User: What is the target, and where does the binder sit?

Expert: It is the glycine cleavage system H protein from Acidobacteriota. The site combines an exposed strand surface with a neighboring pocket of aromatic and polar side chains.

User: Here is the target: MGNNPNDIIKVTVDKFIFTFPVGLRYSDSGLWIRLEEGLARVGLSDFAQQRNGDIAFANLPDMGSLVDAGDEIASIETVKVNISLPSPLKGRIVETNSALEDSPELINQDPYGSGWMVVLEVEGLEQEIGKLLDADAYARIAQQQADAELKL

And the starting minibinder: MSEEKKKIVREAERTIVKIKIAIRILERMANGEYIFGMDIDDDEERLQIAIEKLEKLIELLKQ

How do they meet?

Expert: The binder's first helix lies along target Asp54, Ala56, Phe57, Glu77 and Val79. Its loop puts Phe36 into the pocket, among target Phe16, Phe18, Gln50, Arg51, Ala146, Glu149 and Leu150. All structures and outcomes here are computed, not measured. Each variant mutates the incumbent, the best binder so far.

User: Is binding lower or higher after Arg14 to Asp with Arg24 to Tyr?

Expert: Much lower, by prediction, with no reliable pose. Binder Arg14 normally rests on target Phe57 and forms a salt bridge with Glu77, which Asp could repel. Binder Arg24 has no stable contact, though its mutation may also contribute.

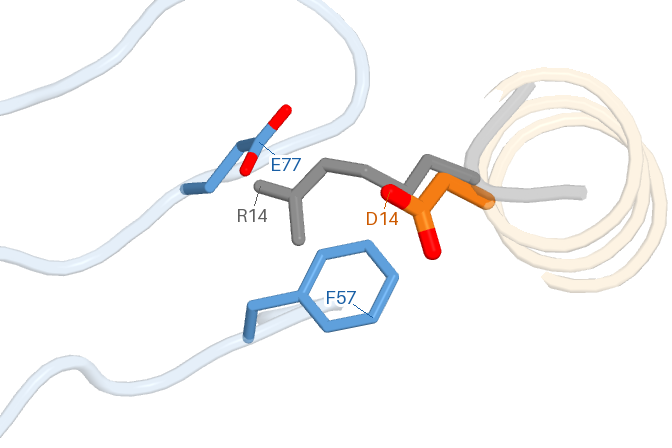
Arg14 to Asp near target Phe57 and Glu77, with the old side chain gray, the new one orange and target residues blue. The close-ups each come from a single predicted structure, whose polar contacts are dashed; only those that persist from model to model count as bonds in the text.

User: Should Arg14 to Ile with Phe36 to Trp be avoided?

Expert: Not necessarily; the pair is predicted to be neutral, so the incumbent stays. Ile14 keeps target Phe57 but loses the salt bridge. Trp36 reaches target Phe47 and hydrogen-bonds with Glu149 and, through backbone, Lys80. Pocket gains may offset losses along the helix.

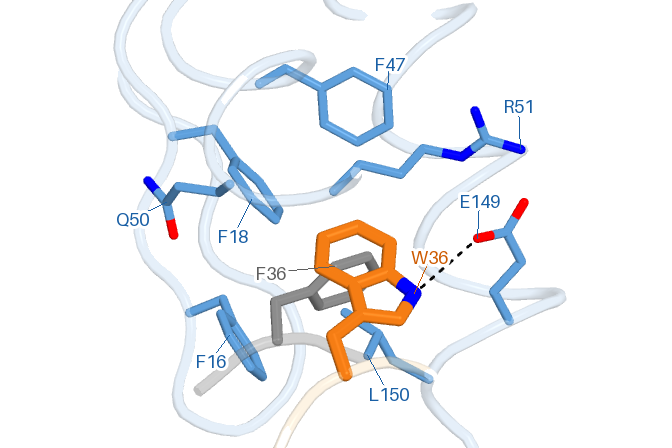
Phe36 to Trp among target Phe16, Phe18, Phe47 and Glu149.

User: Does Arg14 to Lys with Arg28 to Glu weaken the interaction?

Expert: Yes, severely in the prediction, which finds no dependable pose. Lys keeps position 14 positive, but binder Arg28 pairs with target Asp54, and Glu would turn that attraction into repulsion. Neither mutation is isolated.

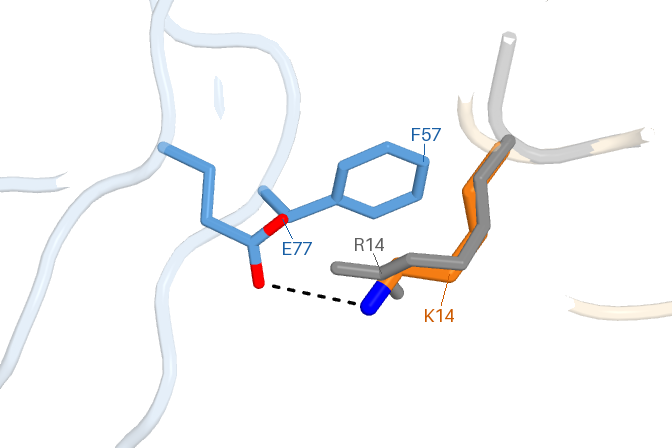
Arg14 to Lys beside target Phe57 and Glu77.

User: Can I order Phe36 to Lys without worrying about losing binding?

Expert: No, predicted binding collapses, and the placement becomes uncertain. This lone mutation replaces a ring nestled against target Phe16, Phe18 and Leu150 with a flexible, charged chain, probably costly to bury there.

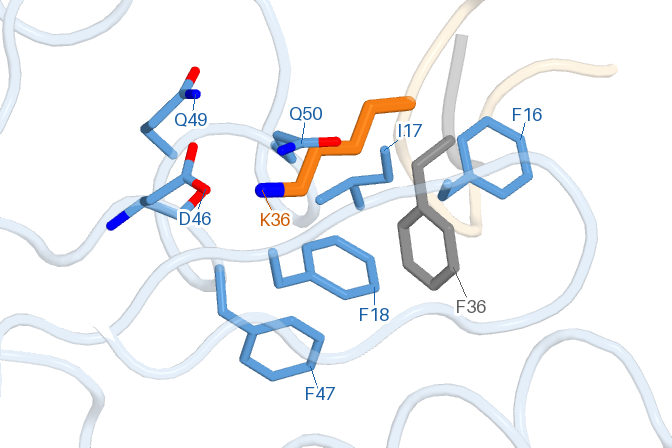
Phe36 to Lys, overlaid on the earlier pose, near target Phe16, Phe18, Phe47 and Gln50.

User: True or false: Ile21 to Met with Arg46 to Asp changes binding very little.

Expert: False; predicted binding deteriorates. Met21 trades target Val79 for Ile55. On the binder's second helix, Asp46 still touches target Lys80 but lacks Arg's hydrogen bond to the Val79 backbone. Binder Gly37 also loses its bond with Lys80. Either mutation could be responsible.

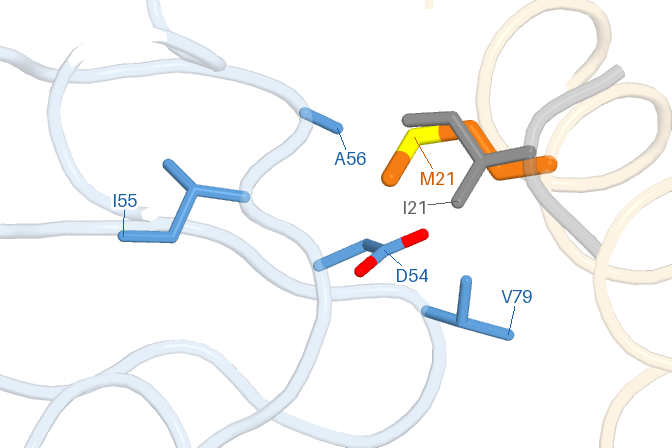
Ile21 to Met near target Asp54, Ile55, Ala56 and Val79.

User: Is binding lower or higher after Arg14 to Trp with Val17 to Thr?

Expert: Far lower in the model, without a trustworthy pose. Trp cannot form a salt bridge with target Glu77, and Thr puts a hydroxyl where Val17 meets nonpolar target Ala56 and Phe57. Both could hurt.

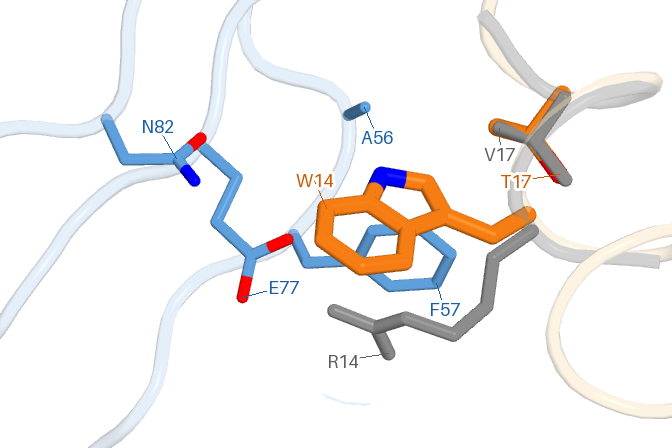
Arg14 to Trp and Val17 to Thr near target Ala56, Phe57 and Glu77.

User: Should Arg14 to Leu with Phe36 to Met be avoided?

Expert: Yes, expected binding plunges, and no convincing pose emerges. The pair removes both the charge facing target Glu77 and the pocket ring. Met is hydrophobic, but may fill that space poorly.

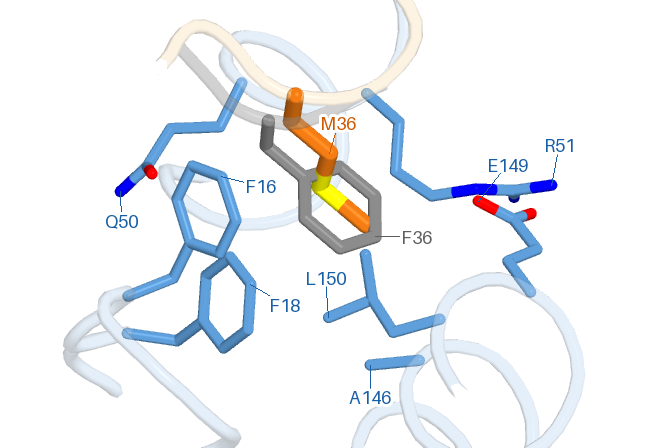
Phe36 to Met among target Phe16, Phe18, Arg51 and Leu150.

User: Does Arg14 to Leu with Val17 to Ala weaken the interaction?

Expert: Yes, greatly, by prediction. Leu14 touches target Ala56 instead of Phe57 and Glu77, while Ala17 only grazes Ala56. Binder Lys18 also leaves Phe57, suggesting that the helix loses its hold on that ring.

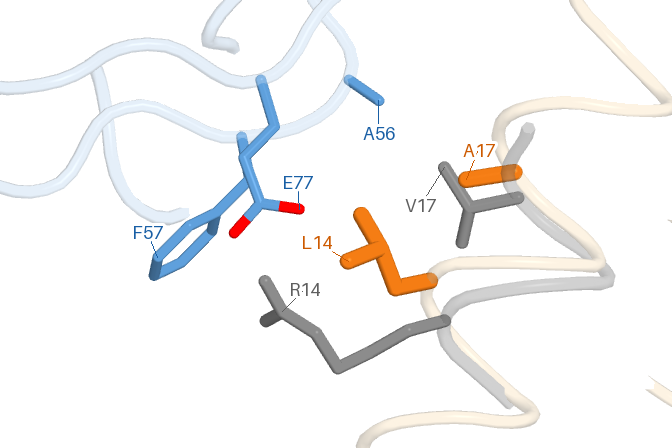
Arg14 to Leu and Val17 to Ala near target Ala56, Phe57 and Glu77.

User: Can I order Arg14 to Met without risking binding?

Expert: No, binding is predicted to drop. Met still lies against target Phe57, and only the Glu77 salt bridge disappears. That points to a real contribution from Arg's charged tip.

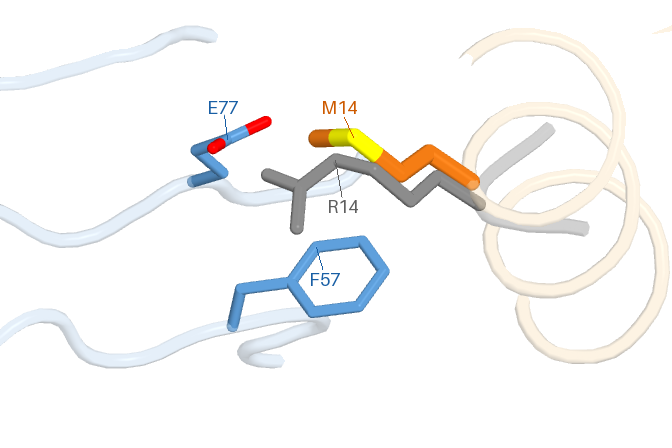
Arg14 to Met beside target Phe57 and Glu77.

User: True or false: Lys18 to Phe with Phe36 to Tyr changes binding very little.

Expert: False; predicted binding improves, making this the incumbent. Binder Phe18 gives up Lys's salt bridge but spreads across target Ala56, Phe57, Glu77, Thr78 and Val79. Tyr36 keeps a ring in the pocket, hydrogen-bonds to target Glu149, and takes over from Gly37 in backbone bonding with Lys80. Either mutation, or both, may help.

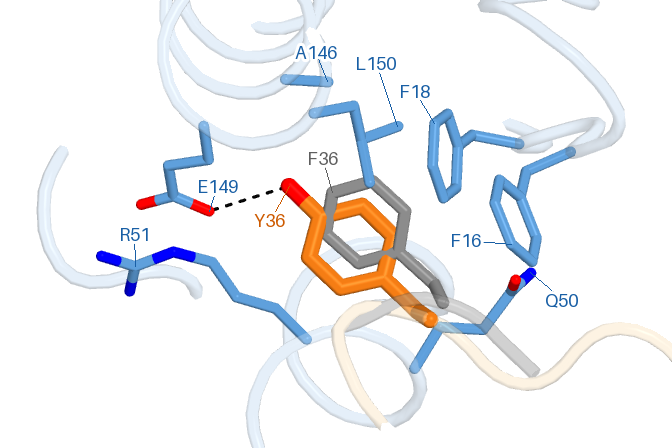
Phe36 to Tyr among target Phe16, Phe18, Arg51 and Glu149.

User: Is binding lower or higher after Arg14 to Tyr with Tyr36 to Met?

Expert: Much lower, as modelled, with no credible pose. Tyr14 lacks the charge for target Glu77, and Met36 has neither a ring for the pocket nor a hydroxyl for Glu149.

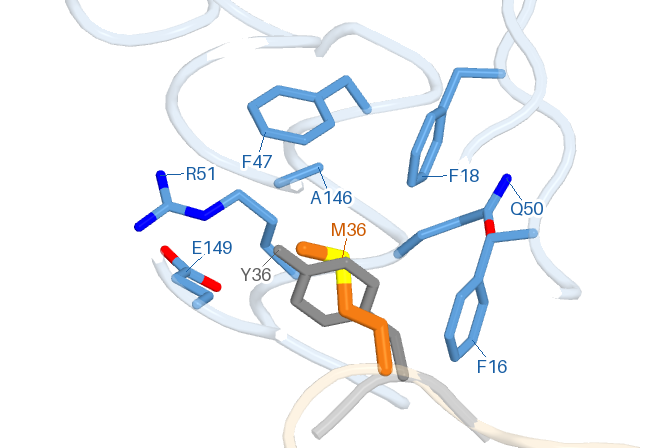
Tyr36 to Met near target Phe16, Phe18, Phe47 and Glu149.

User: Should Ile21 to Val with Arg46 to Asn be avoided?

Expert: No, the pair boosts predicted binding and becomes the incumbent. Val21 retains target Asp54, Ala56 and Val79, and binder Ile25 now reaches Asp54. Asn46 only brushes Val79, losing Arg's hydrogen bond and its contact with target Lys80. The smaller Val may let the helix settle, but the credit cannot be divided.

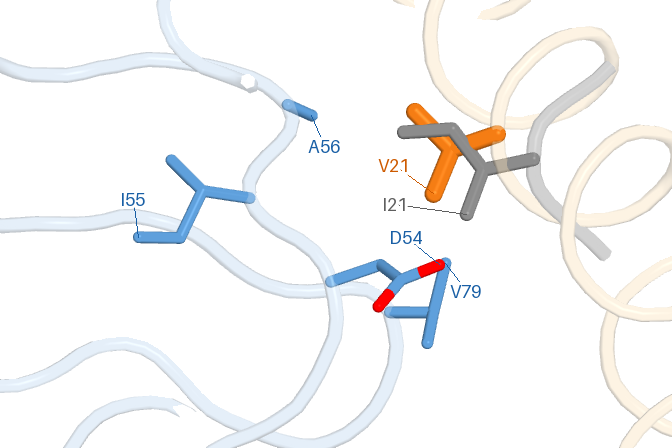
Ile21 to Val near target Asp54, Ala56 and Val79.

User: Does Arg28 to Gly with Tyr36 to Phe weaken the interaction?

Expert: Yes, the predicted loss is large. Gly28 abandons the salt bridge with target Asp54 and may loosen the helix, whose Ile25 also loses contact. Phe36 stays in the pocket without Tyr's hydrogen bonds. The starting design accommodates Phe, so the missing hydroxyl may be only part of the cause.

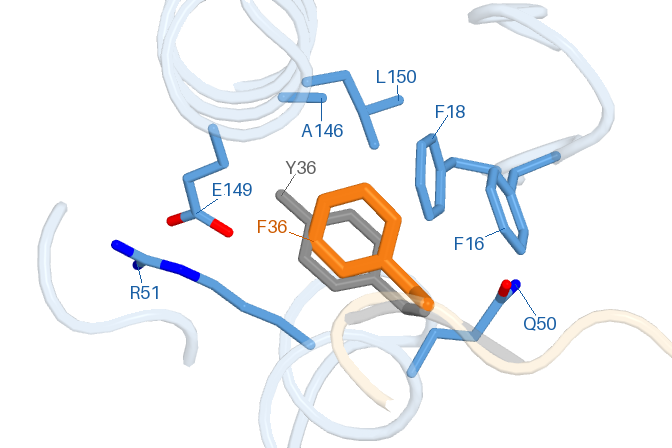
Tyr36 to Phe among target Phe16, Phe18, Arg51 and Glu149.

User: Can I order Tyr34 to Arg with Tyr36 to His without losing binding?

Expert: No, expected binding falls steeply, and the pose shifts. Tyr34 lies against target Lys15 and Phe16, whereas Arg34 scarcely reaches Lys15. His36 leaves the pocket, and binder Asp43 ends up near the like-charged target Asp54. The loop seems to lose its anchor.

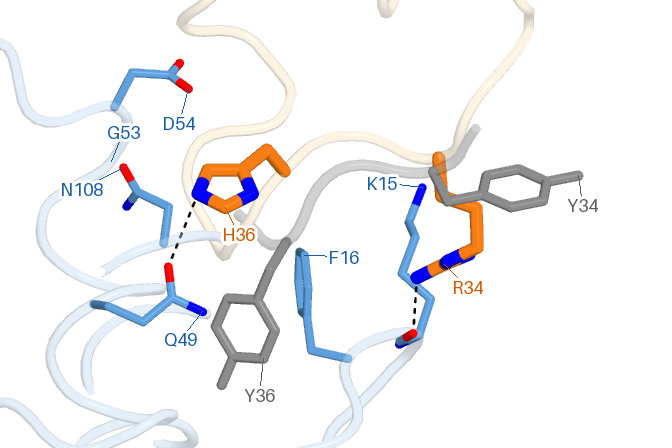
Tyr36 to His and Tyr34 to Arg, with the old binder overlaid on the new pose, near target Lys15, Phe16, Asp54 and Asn108.

User: True or false: Met38 to Glu changes binding very little.

Expert: False; modelled binding declines. Glu replaces Met's packing against target Lys80 with a salt bridge, but binder Tyr36 loses its backbone bond with that lysine. An exposed charge pair may not repay the disturbance to the loop.

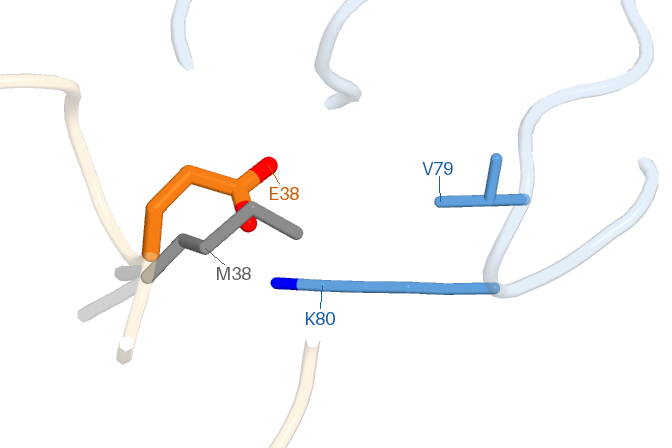
Met38 to Glu beside target Val79 and Lys80.

User: Is binding lower or higher after Ala50 to Leu?

Expert: Higher, by prediction, and this becomes the incumbent. Neither side chain at this second-helix position has a lasting target contact. Binder Phe18 regains target Glu77, while Ile25 loses Val79. Leu might improve the binder's internal packing, but the contacts do not explain the gain.

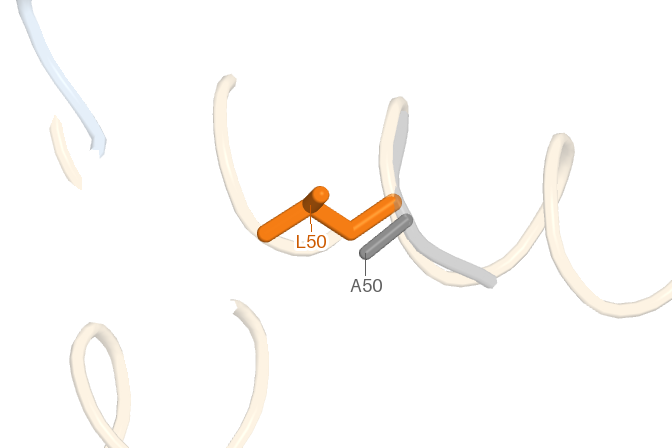
Ala50 to Leu, with no target residue close enough to draw.

User: Should Glu33 to Ile be avoided?

Expert: Yes, predicted binding drops. Neither residue at this loop position consistently touches the target, and the other contacts are unchanged, leaving the loss unexplained.

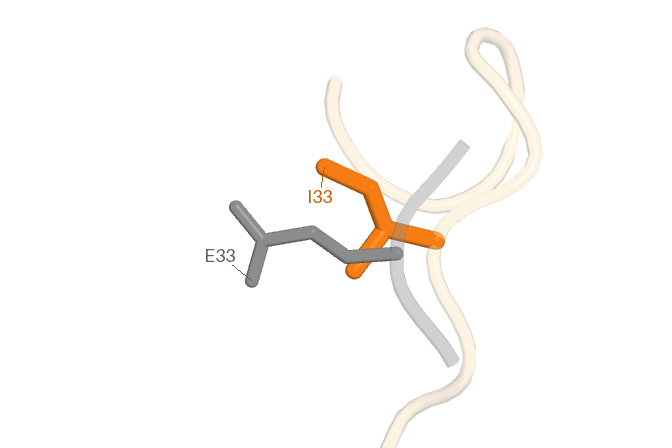
Glu33 to Ile, with no target residue near enough to show.

User: Does Ile35 to Thr weaken the interaction?

Expert: Yes, sharply in the prediction. Both residues merely skim target Phe16, yet binder Tyr36 and Met38 lose their contacts with target Lys80. The larger, nonpolar Ile may brace the loop and position its neighbors.

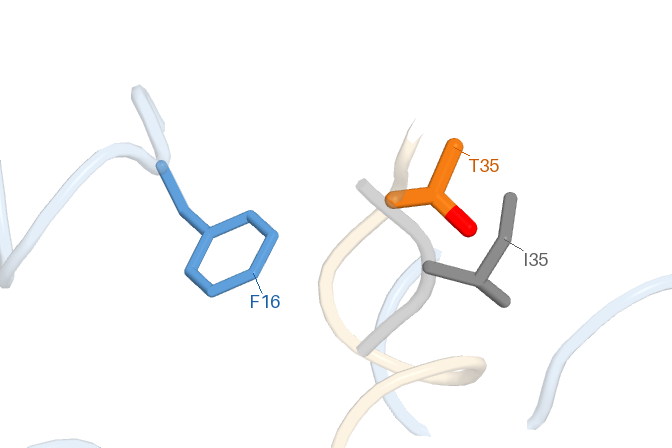
Ile35 to Thr beside target Phe16.

User: Can I order Met38 to Glu with Asp42 to Glu without losing binding?

Expert: Yes, predicted binding holds about steady, though the incumbent stays. Glu38 again pairs with target Lys80, which Glu42 just reaches and Asp42 does not. Binder Tyr36 loses target Phe47 and its backbone bond with Lys80, but Gly37 picks up such a bond, perhaps compensating.

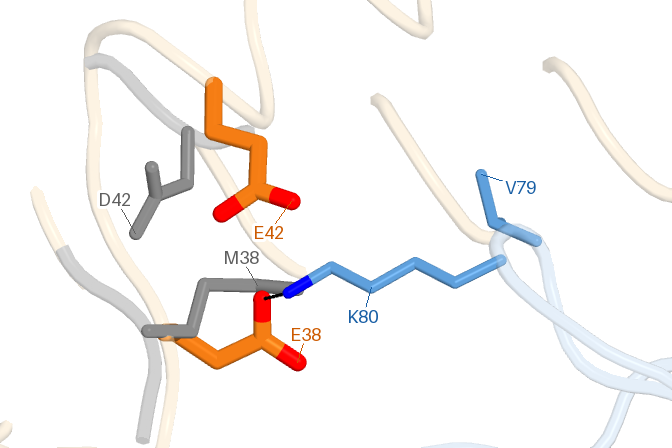
Met38 to Glu and Asp42 to Glu near target Val79 and Lys80.

User: Which design is best overall?

Expert: The one carrying Lys18 to Phe, Ile21 to Val, Phe36 to Tyr, Arg46 to Asn and Ala50 to Leu. It has a confidently modelled interface and is predicted to bind far better than the start.

Its sequence is: MSEEKKKIVREAERTIVFIKVAIRILERMANGEYIYGMDIDDDEENLQILIEKLEKLIELLKQ

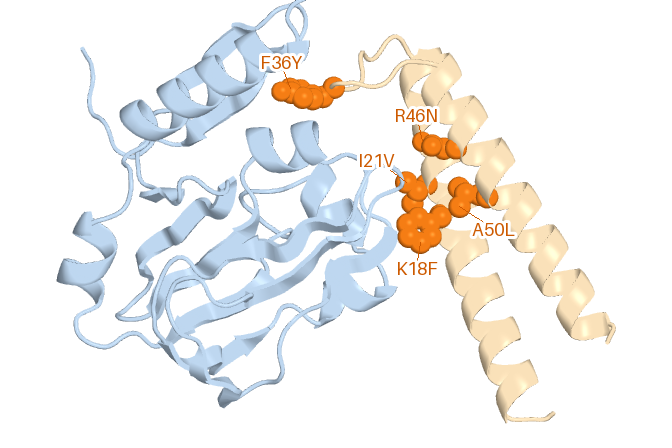
The final complex, with the target pale blue, the binder pale orange and side chains that differ from the start as orange spheres.

User: What does this target want from a binder?

Expert: The predictions favor a large aromatic at binder position 36, with Tyr in the best design packing against target Phe16, Phe18 and Phe47 and hydrogen-bonding to Glu149. Around it, they favor keeping binder Tyr34 against target Lys15 and Phe16, Met38 against Lys80, and Ile35 and Glu33 in the loop.

Along the first helix, they favor a nonpolar strip of Val17, Phe18 and Val21 over target Ala56, Phe57 and Val79, flanked by positive charges: binder Arg14 for target Glu77, and Arg24 and Arg28 for Asp54. On the second helix, Leu50 helps indirectly, and position 46 need not stay Arg. Several of these preferences rest on paired mutations.

The predictions argue against Lys at 36 and, from pairs, against Met or His there, smaller or polar residues at 17, and acids facing the target's acids. They also caution against removing Arg14's charge without a gain elsewhere, or adding a salt bridge at the expense of the loop's backbone bond with target Lys80.